Side-chain swaps in an antibody Fv against 2-amino-thiazoline-4-carboxylic acid hydrolase

The target is 2-amino-thiazoline-4-carboxylic acid hydrolase from Alphaproteobacteria: MNVLEDYMVDPRLSLLDKTRIQAQVLVPVLRALRVELGKEKADAIVKQALRDWSKQLFADVGGRVEGSARRKWAAMHTALADVTEREVKVEMRRHDKEALEFDVTHCRFAEFFRALGEPELGALLVCATDFDIVAAGGSEVSLSRDQTLMQGAPSCTFRYAFAPRS

The starting Fv, numbered sequentially along each chain, is: VH: QVQLVQSGAEVKKPGASVKVSCKASGYTFTKYNIHWVRQAPGQGLEWMGYINPEKGTTKYNEKFKGKATMTSDTSASTAYMELSSLRSDDTAVYYCARTETTPQGELDYWGQGTTVTVSS VL: DIVMTQSPSTLSASVGDRVTITCKASQSYYRTAAWYQQKPGKAPKLLISDNFDLYSGVPSRFSGSGSGTEFTLTISSLQPDDFATYFCQQSKNGVLTFGQGTKLEIK

Predicted structure:
């Protein structure tokens, strides 16, 4: 059972399709706000709103998942990965008791938002959510990601670290 | 103390039905899914489906839709699987096993198995 | 849907040998695998969860590893009690998939 089913996944639409629909509405609003308020103020308002929304969304999902923080994270991460499986290409680097490390070498979300000229919006709607999932899972899992395809880098470098388990 | 105890062996004729029970103890029954796994003689493990006892929802392996019906009785902490229209190739050991409701799907406790033999 | 391909199907070994059983998944390289031991006439018993974690009471000679779509179970020094059938398993959206099993026999 996919723990994100009630919030993010409709079996008739891919997550990419839903993200495109969100962008179709948000981009005109963002651009109108930029005209009215200037780019810096408009973007700051939209950033704050989207970050607050996403953090709350994943806090709610995590609150409904039972188990340890590691299990909560694994459930949300696996569910998201399953619904984005066709949208990304991944190269595994390390997977052991202490770490999960991989590179995303192709991402259709980054492709879409960069072609739209709004990679910063894409980072807020898509890339930042990986940190919200970690936060909702609790302190047993941390994520560092030094570069992303959305930002124009050649890959997204995912480096998860797990608290010791005996 | 977690224990899953299944009903005894059954011998049936083709066309009959059988209902296997799986009584849980030592944990909160509604907190875990109950899976059913079959093993034909000399064969591997084949997942049949699960029931979520809290919500009463089920998920079936497509192969067993229409063949198997999974139910539960939360007041008795018991899961059931009914097999209909039995054929000789339904002869197998049927296990119940539990997992947390997360997608990890590890079956940490298993029933002892129920042998169902279908012969004319 | 996940397909799990387990190899070898039968493995003959002697007490004291190191053995490795391999399982390949058709999907999702960051998913983990579980491993089960089954003796004749008995229910399977969980050995390894989450690729690496020995289940309670499992001897330390058992270990698991995995990377990408390939997962292994290793027994570092076989004991007489270890001659059994071993299964790997993954799940996706509540659907469980087992490998076909590896029968470990005494040589």
């Amino acid at each position: 059972m996919n723990v994100l089913e009630d919030y993010m996944v409709d079996p008739r639409l891919s997550l990419l399709d839903k993200t495109r629909i969100q962008a179709q509405v948000l981009v005109p609003v963002l651009r109108a706000l930029r005209v009215e308020l200037g780019k810096e103020k408009a973007d700051a308002i939209v950033k704050q709103a989207l970050r607050d929304w996403s953090k709350q969304l994943f806090a709610d999902v995590g609150g409904r998942v039972e188990g340890s923080a590691r299990r909560k994270w694994a459930a949300m991460h696996t569910a998201l990965a399953d619904v984005t499986e066709r949208e990304v290409k991944v190269e595994m680097r390390r997977h052991d008791k202490e770490a999960l490390e991989f590179d995303v070498t192709h991402c259709r979300f980054a492709e879409f938002f960069r072609a739209l000229g709004e990679p910063e919006l894409g980072a807020l709607l898509v890339c930042a959510t990986d940190f919200d999932i970690v936060a909702a899972g609790g302190s047993e899992v941390s994520l560092s990601r030094d570069q992303t395809l959305m930002q124009g880098a050649p890959s997204c470098t995912f480096r998860y670290a797990f608290a010791p388990r005996s | 103390q977690v224990q899953l105890v299944q009903s005894g062996a059954e011998v049936k004729k083709p066309g009959a039905s059988v209902k296997v029970s799986c009584k849980a103890s030592g944990y909160t029954f509604t907190k875990y899914n109950i899976h059913w796994v079959r093993q034909a003689p000399g064969q591997g493990l084949e997942w049949m489906g699960y029931i979520n006892p809290e919500k009463g929802t089920t998920k079936y392996n497509e192969k067993f839709k229409g063949k198997a019906t999974m139910t539960s009785d939360t007041s008795a902490s018991t899961a059931y699987m009914e097999l209909s229209s039995l054929r000789s190739d339904d002869t197998a050991v049927y296990y119940c096993a539990r997992t947390e409701t997360t997608p990890q799907g590890e079956l940490d406790y298993w029933g002892q198995g129920t042998t169902v033999t279908v012969s004319s | 849907d996940i397909v799990m391909t387990q190899s070898p199907s039968t493995l003959s070994a002697s007490v004291g040998d190191r053995v490795t059983i391999t399982c390949k998944a058709s999907q999702s390289y960051y998913r983990t695998a579980a491993w089960y031991q089954q003796k004749p006439g008995k229910a399977p018993k969980l050995l390894i969860s989450d690729n690496f974690d020995l289940y309670s009471g499992v001897p330390s000679r058992f270990s698991g590893s995995g990377s990408g779509t390939e997962f292994t179970l290793t027994i570092s020094s076989l004991q007489p009690d270890d001659f059994a059938t071993y299964f790997c398993q993954q799940s996706k959206n509540g659907v469980l998939t087992f490998g076909q099993g590896t029968k470990l026999e005494i040589k």

All structures and changes in binding described here are computed predictions rather than measurements.

The first round makes the light swaps R31Y and N51Q. Light R31 forms a salt bridge with target D82, while light N51 grazes target H95. The modelled interaction gets weaker, and the starting design remains the running best. The tyrosine lies against target T78 and D82 and hydrogen-bonds to both, and the glutamine still only grazes H95. Neutral contacts may be a poor substitute for the charge pair.

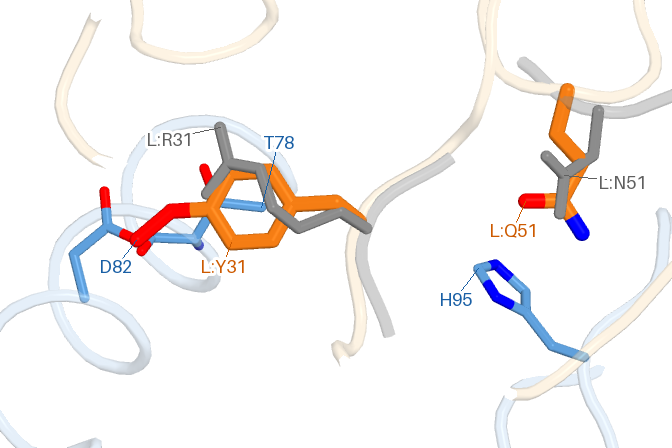
Light R31Y and N51Q near target T78, D82 and H95, with old side chains gray, new ones orange and target residues blue. In every panel, a dashed line is a polar contact in that particular model; the text goes by what most predictions agree on, which may be fewer bonds.

Round two pairs heavy P103L with light Y29V. The proline rests on target A75, and the tyrosine on the strand residues V90 and M92. The variant scores far below the start. Its pose is too uncertain for contacts to explain the result, though loop rigidity and hydrophobic coverage are both plausible losses.

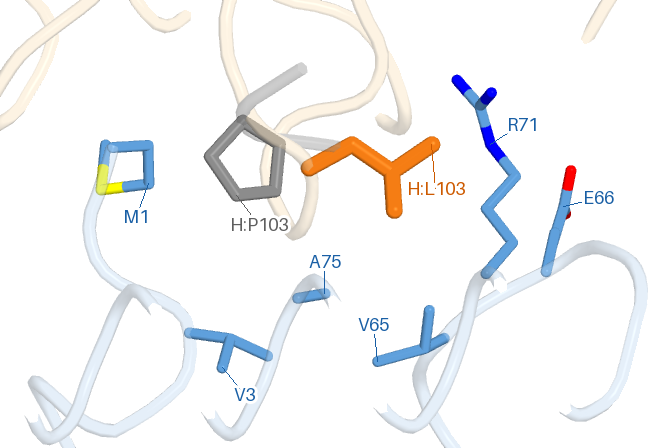
Heavy P103L with target M1, V65, R71 and A75.

In round three, heavy N33Y replaces a residue with no stable target contact, and light N93R one that brushes target M1, N2 and D82. Predicted binding is essentially unchanged, and neither swap is kept. The tyrosine meets target M1, while the arginine hydrogen-bonds to the D82 backbone and pairs with E85. These added contacts do not explain the lack of gain.

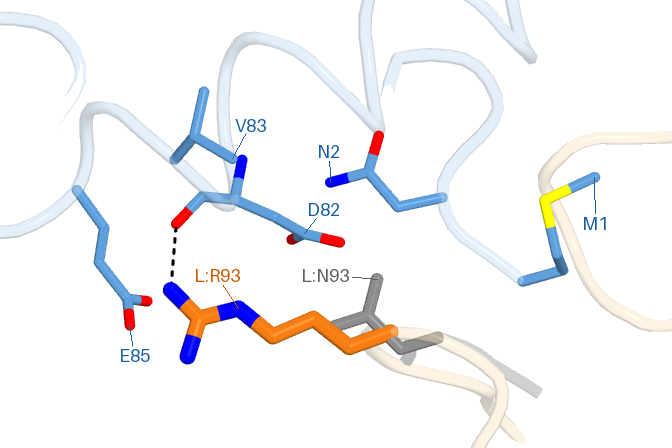
Light N93R beside target M1, N2, D82 and E85.

Round four combines heavy Q104I, where the glutamine skims target A74 and T78, with light N93K, again replacing the asparagine near D82. The modelled interaction gets stronger, making this the running best. The isoleucine settles against target R71, A74 and A75, the lysine forms a salt bridge with E85, and heavy K55 gains one with target E5. Since arginine also reached E85 without evident benefit, the likelier contributor is isoleucine, whose nonpolar side chain suits an alanine-rich helix face.

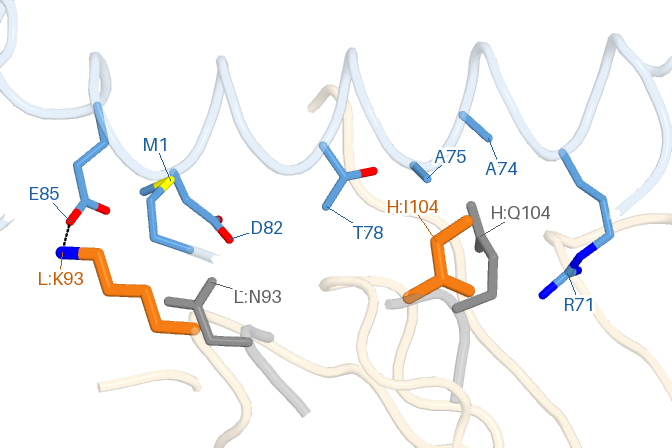
Heavy Q104I and light N93K with target R71, A74, A75, D82 and E85.

Round five introduces light Y30N and R31T. The tyrosine sits against target H77, A81 and F102, and the arginine pairs with D82. This design scores below the running best. Both shorter side chains make only glancing contact, and light D50 and F52 lose hold of target R165. Small polar residues probably supply neither the ring's buried surface nor the arginine's attraction to the acid.

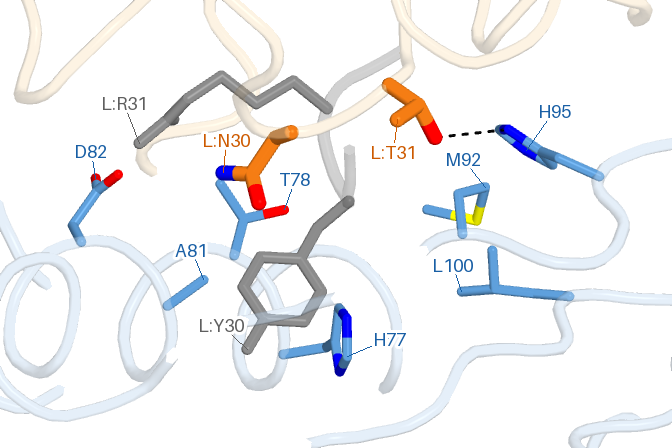
Light Y30N and R31T among target H77, T78, A81, D82 and H95.

Round six replaces the same tyrosine through light Y30V and adds light D53W, at an aspartate that forms a salt bridge with target R165. The modelled interaction weakens. Valine touches target H77 and L100 but not A81 or F102. Tryptophan lies on R165 without complementing its charge, and light D50 and F52 again lose that residue. Reduced hydrophobic bulk and lost charge pairing could each contribute.

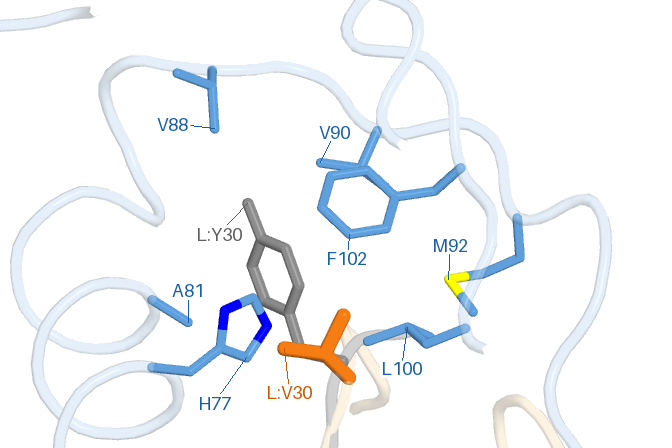
Light Y30V with target H77, A81, L100 and F102.

Round seven makes heavy T101P, at a threonine that grazes target N2, and light K92R, at a lysine paired with target E85. The result scores above the running best, and both swaps are carried forward. Arginine preserves the salt bridge, and proline has no persistent contact, so the contacts offer little explanation. Proline may stiffen the third heavy-chain loop in a useful shape, or arginine may engage the carboxylate more favorably.

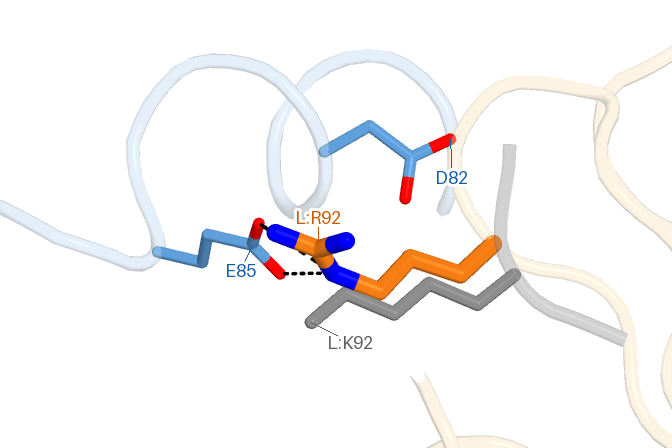
Light K92R next to target D82 and E85.

In round eight, heavy E100G and light S49Y both concern target R71, which pairs with the glutamate and just reaches the serine. The modelled interaction becomes much weaker. The tyrosine lies against R71 and hydrogen-bonds to it, but the glutamate's salt bridge is gone. Heavy P103 also loses target T78 and A79, and heavy I104 loses A74. Glycine may loosen the loop as well as removing its charge.

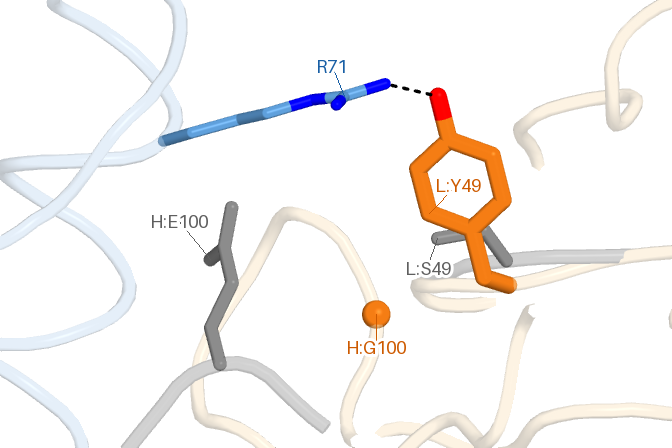
Heavy E100G and light S49Y around target R71, with the old binder overlaid on the new pose.

Round nine introduces two acids, heavy N52D and light T32E. The asparagine has no lasting target contact, and the threonine brushes target H95. The pair scores below the running best and is dropped. Neither acid finds a charged partner. Elsewhere, heavy K31 loses its salt bridge with target E66 and heavy K55 approaches the like-charged target R64. These shifts may outweigh new contacts of heavy P101 with R64 and light D50 with target R71.

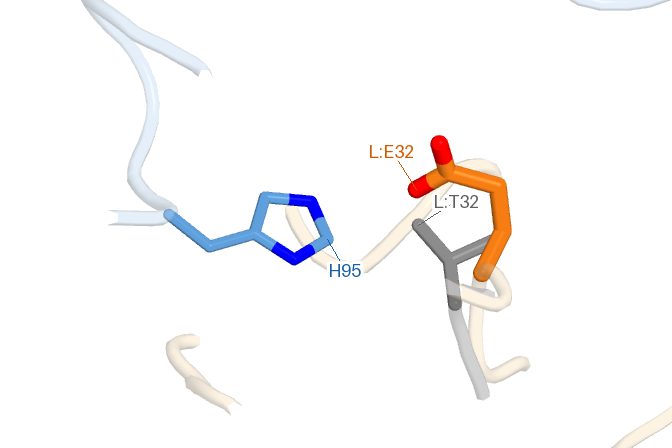
Light T32E beside target H95.

Round ten exchanges two tyrosines through heavy Y32T and light Y29L. The first hydrogen-bonds to target E66, and the second covers target V90 and M92. A large weakening of the modelled interaction follows. Threonine makes no stable contact, and leucine scarcely reaches M92. Together with round two, this suggests that light position 29 needs a ring's reach, although neither round changes it alone.

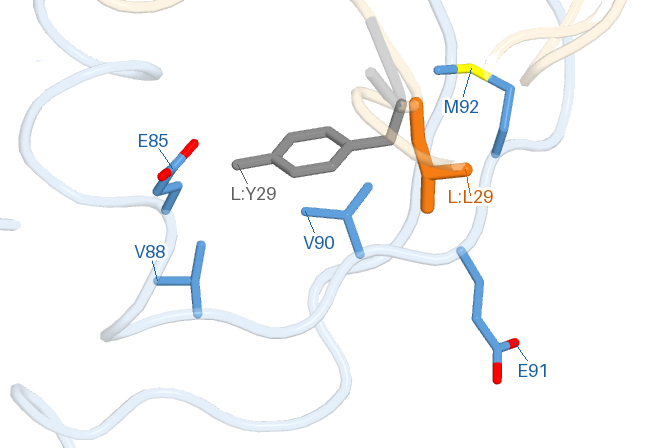
Light Y29L with target E85, V88, V90 and M92.

Round eleven tries heavy P103L with light F52Y. The proline now rests on target T78 and A79, and the phenylalanine on H95, D96 and K97. The variant scores far below the running best. Leucine keeps the proline's partners and adds target M1 and N2, while tyrosine loses H95. Heavy I104 and light Y29 and Y30 each give up some packing. With both P103L variants faring so poorly, the proline probably helps seat the wider interface.

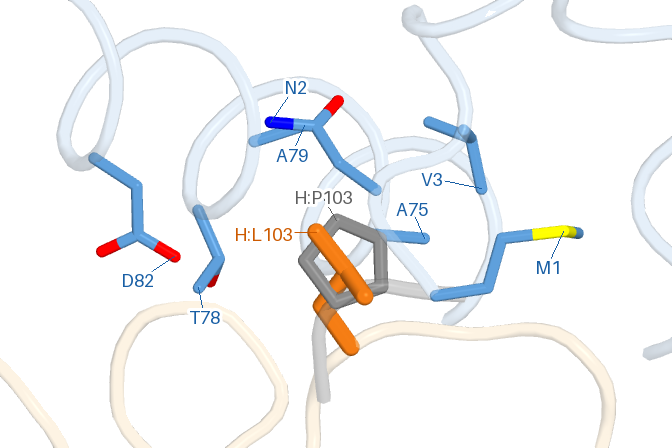
Heavy P103L among target M1, N2, T78 and A79.

Round twelve combines heavy N52D with heavy T99S, at positions where neither residue consistently touches the target. The modelled interaction strengthens, and this becomes the running best. The aspartate now forms a salt bridge with target R64, while the serine stays out of contact. Heavy Y32 settles onto target E66, and heavy K55 pairs with target D60 despite lying near R64. The same aspartate found no partner in round nine, so its value seems to depend on context, perhaps including an indirect effect of the serine.

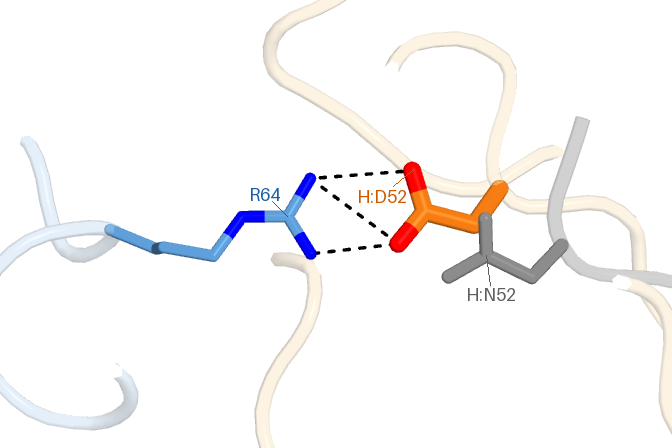
Heavy N52D beside target R64.

Round thirteen makes light D50Q and F52W. The aspartate pairs with target R165, and the phenylalanine lies across H95, D96, K97 and R165. The design scores about level with the running best and is not adopted. Glutamine only skims target R71 and A74, while tryptophan retains H95, D96 and K97. Heavy K55 loses target D60, and light Y29 loses E85. The lost contacts appear dispensable, unless the larger ring compensates for them.

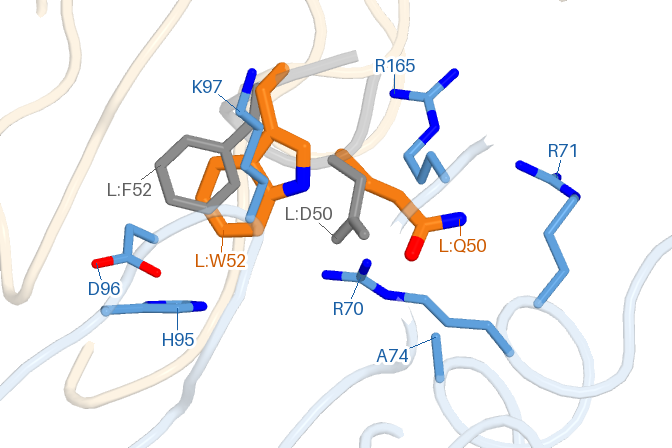
Light D50Q and F52W with target R71, A74, H95, D96, K97 and R165.

In round fourteen, heavy P101T restores threonine where proline now leans on target R64, and light N51T alters a marginal contact with target H95. The modelled interaction is weaker. Each threonine merely grazes its neighbor on the target, and the salt bridges from heavy D52 to R64 and heavy K55 to D60 disappear. This supports, without isolating, a role for the proline in positioning the heavy chain.

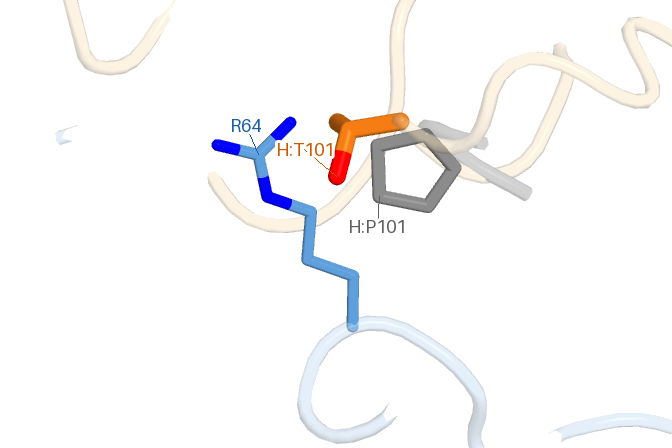
Heavy P101T next to target R64.

Round fifteen brings heavy T30E and Y32H. The threonine brushes target R64, while the tyrosine lies against target E66 and hydrogen-bonds to it. Predicted binding hardly moves, so the running best stands. Glutamate forms no salt bridge with R64, histidine scarcely touches E66, and heavy K31 loses E66 too, although heavy K55 gains packing on R64. The E66 contacts may therefore matter little, which points to light Y29L as the costlier swap in round ten.

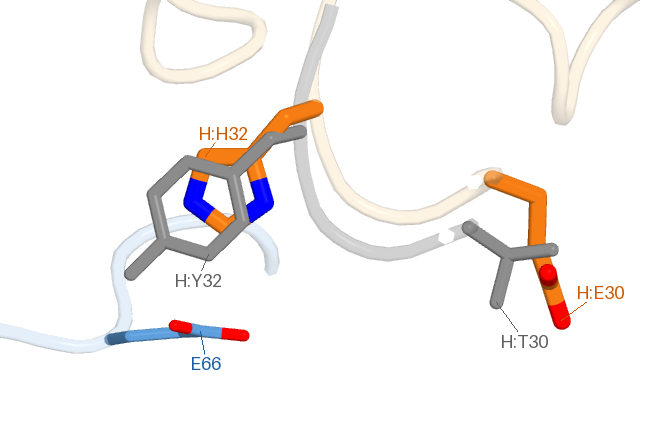
Heavy T30E and Y32H with target E66.

Round sixteen couples heavy T102F with light R92S. The threonine sits on target A75, and the arginine pairs with target E85 near the like-charged R86. The modelled interaction gets far weaker. Phenylalanine contacts target M1 and V65 instead, and serine only grazes D82. Heavy Y32 and D52 lose target E66 and R64, respectively. The ring may displace the heavy chain while the light chain forfeits a charge pair.

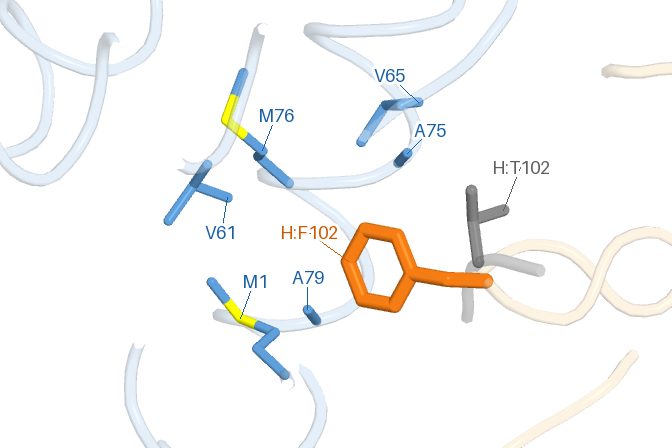
Heavy T102F among target M1, V61, V65 and A75.

Round seventeen replaces that threonine on target A75 through heavy T102L and adds light Q27R, at a glutamine with no regular target contact. The variant scores far below the running best. Leucine keeps A75 and reaches target M1 and V3, and arginine gains a salt bridge with E85, yet heavy Y32 and D52 again lose their partners. The same losses with two larger side chains suggest that heavy position 102 has little room.

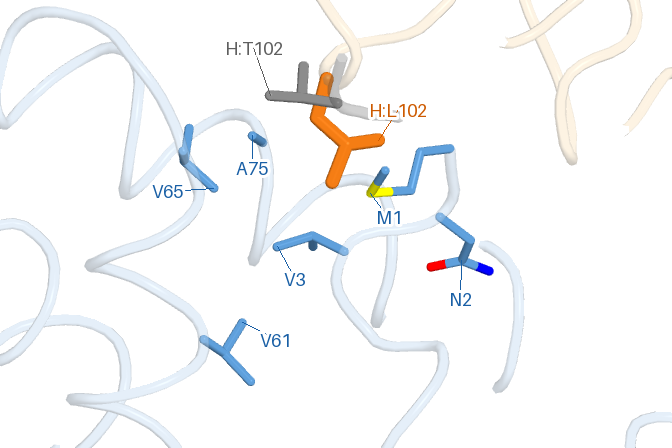
Heavy T102L with target M1, V3, V65 and A75.

The best design overall comes from round twelve and carries heavy N52D, T99S, T101P and Q104I with light K92R and N93K. It scores far above the start, and its interface is predicted with confidence. Its sequence is: VH: QVQLVQSGAEVKKPGASVKVSCKASGYTFTKYNIHWVRQAPGQGLEWMGYIDPEKGTTKYNEKFKGKATMTSDTSASTAYMELSSLRSDDTAVYYCARSEPTPIGELDYWGQGTTVTVSS VL: DIVMTQSPSTLSASVGDRVTITCKASQSYYRTAAWYQQKPGKAPKLLISDNFDLYSGVPSRFSGSGSGTEFTLTISSLQPDDFATYFCQQSRKGVLTFGQGTKLEIK

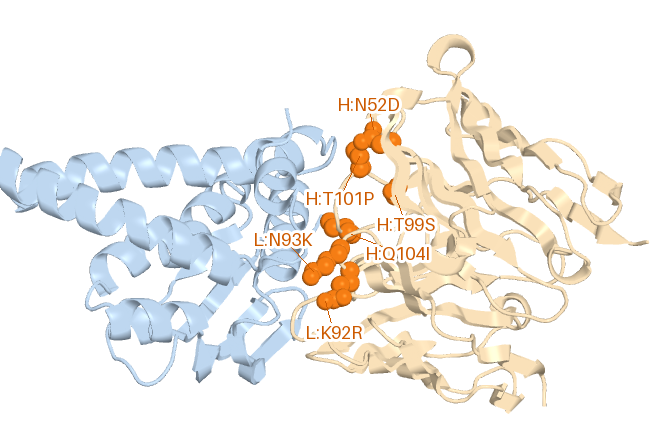
The final complex, with the target pale blue, the binder pale orange and side chains that differ from the start as orange spheres.

The predictions favor a firm, closely fitting third heavy-chain loop against the target's helices: proline at heavy 101 and 103, a small residue such as threonine at 102, and a nonpolar one such as isoleucine at 104, over target A74 and A75. They also favor aromatic rings at light 29 and 30, covering the patch around target H77, A81, V90, M92, L100 and F102. Light 52 holds another ring against target H95 to K97, where tryptophan seems tolerated as well as phenylalanine.

Around this packing, the favored charges complement the target's. Acids at heavy 52 and 54 face R64, those at heavy 100 and 106 face R71, and light D53 faces R165, while basic residues at light 31, 92 and 93 meet D82 and E85. Because the swaps come in pairs, each positional preference is an inference. On that evidence, the predictions argue against bulk at heavy 102, leucine at heavy 103, smaller side chains at light 29 and 30, and neutral residues at heavy 100 or light 31 and 92, even when the variant gains contacts elsewhere.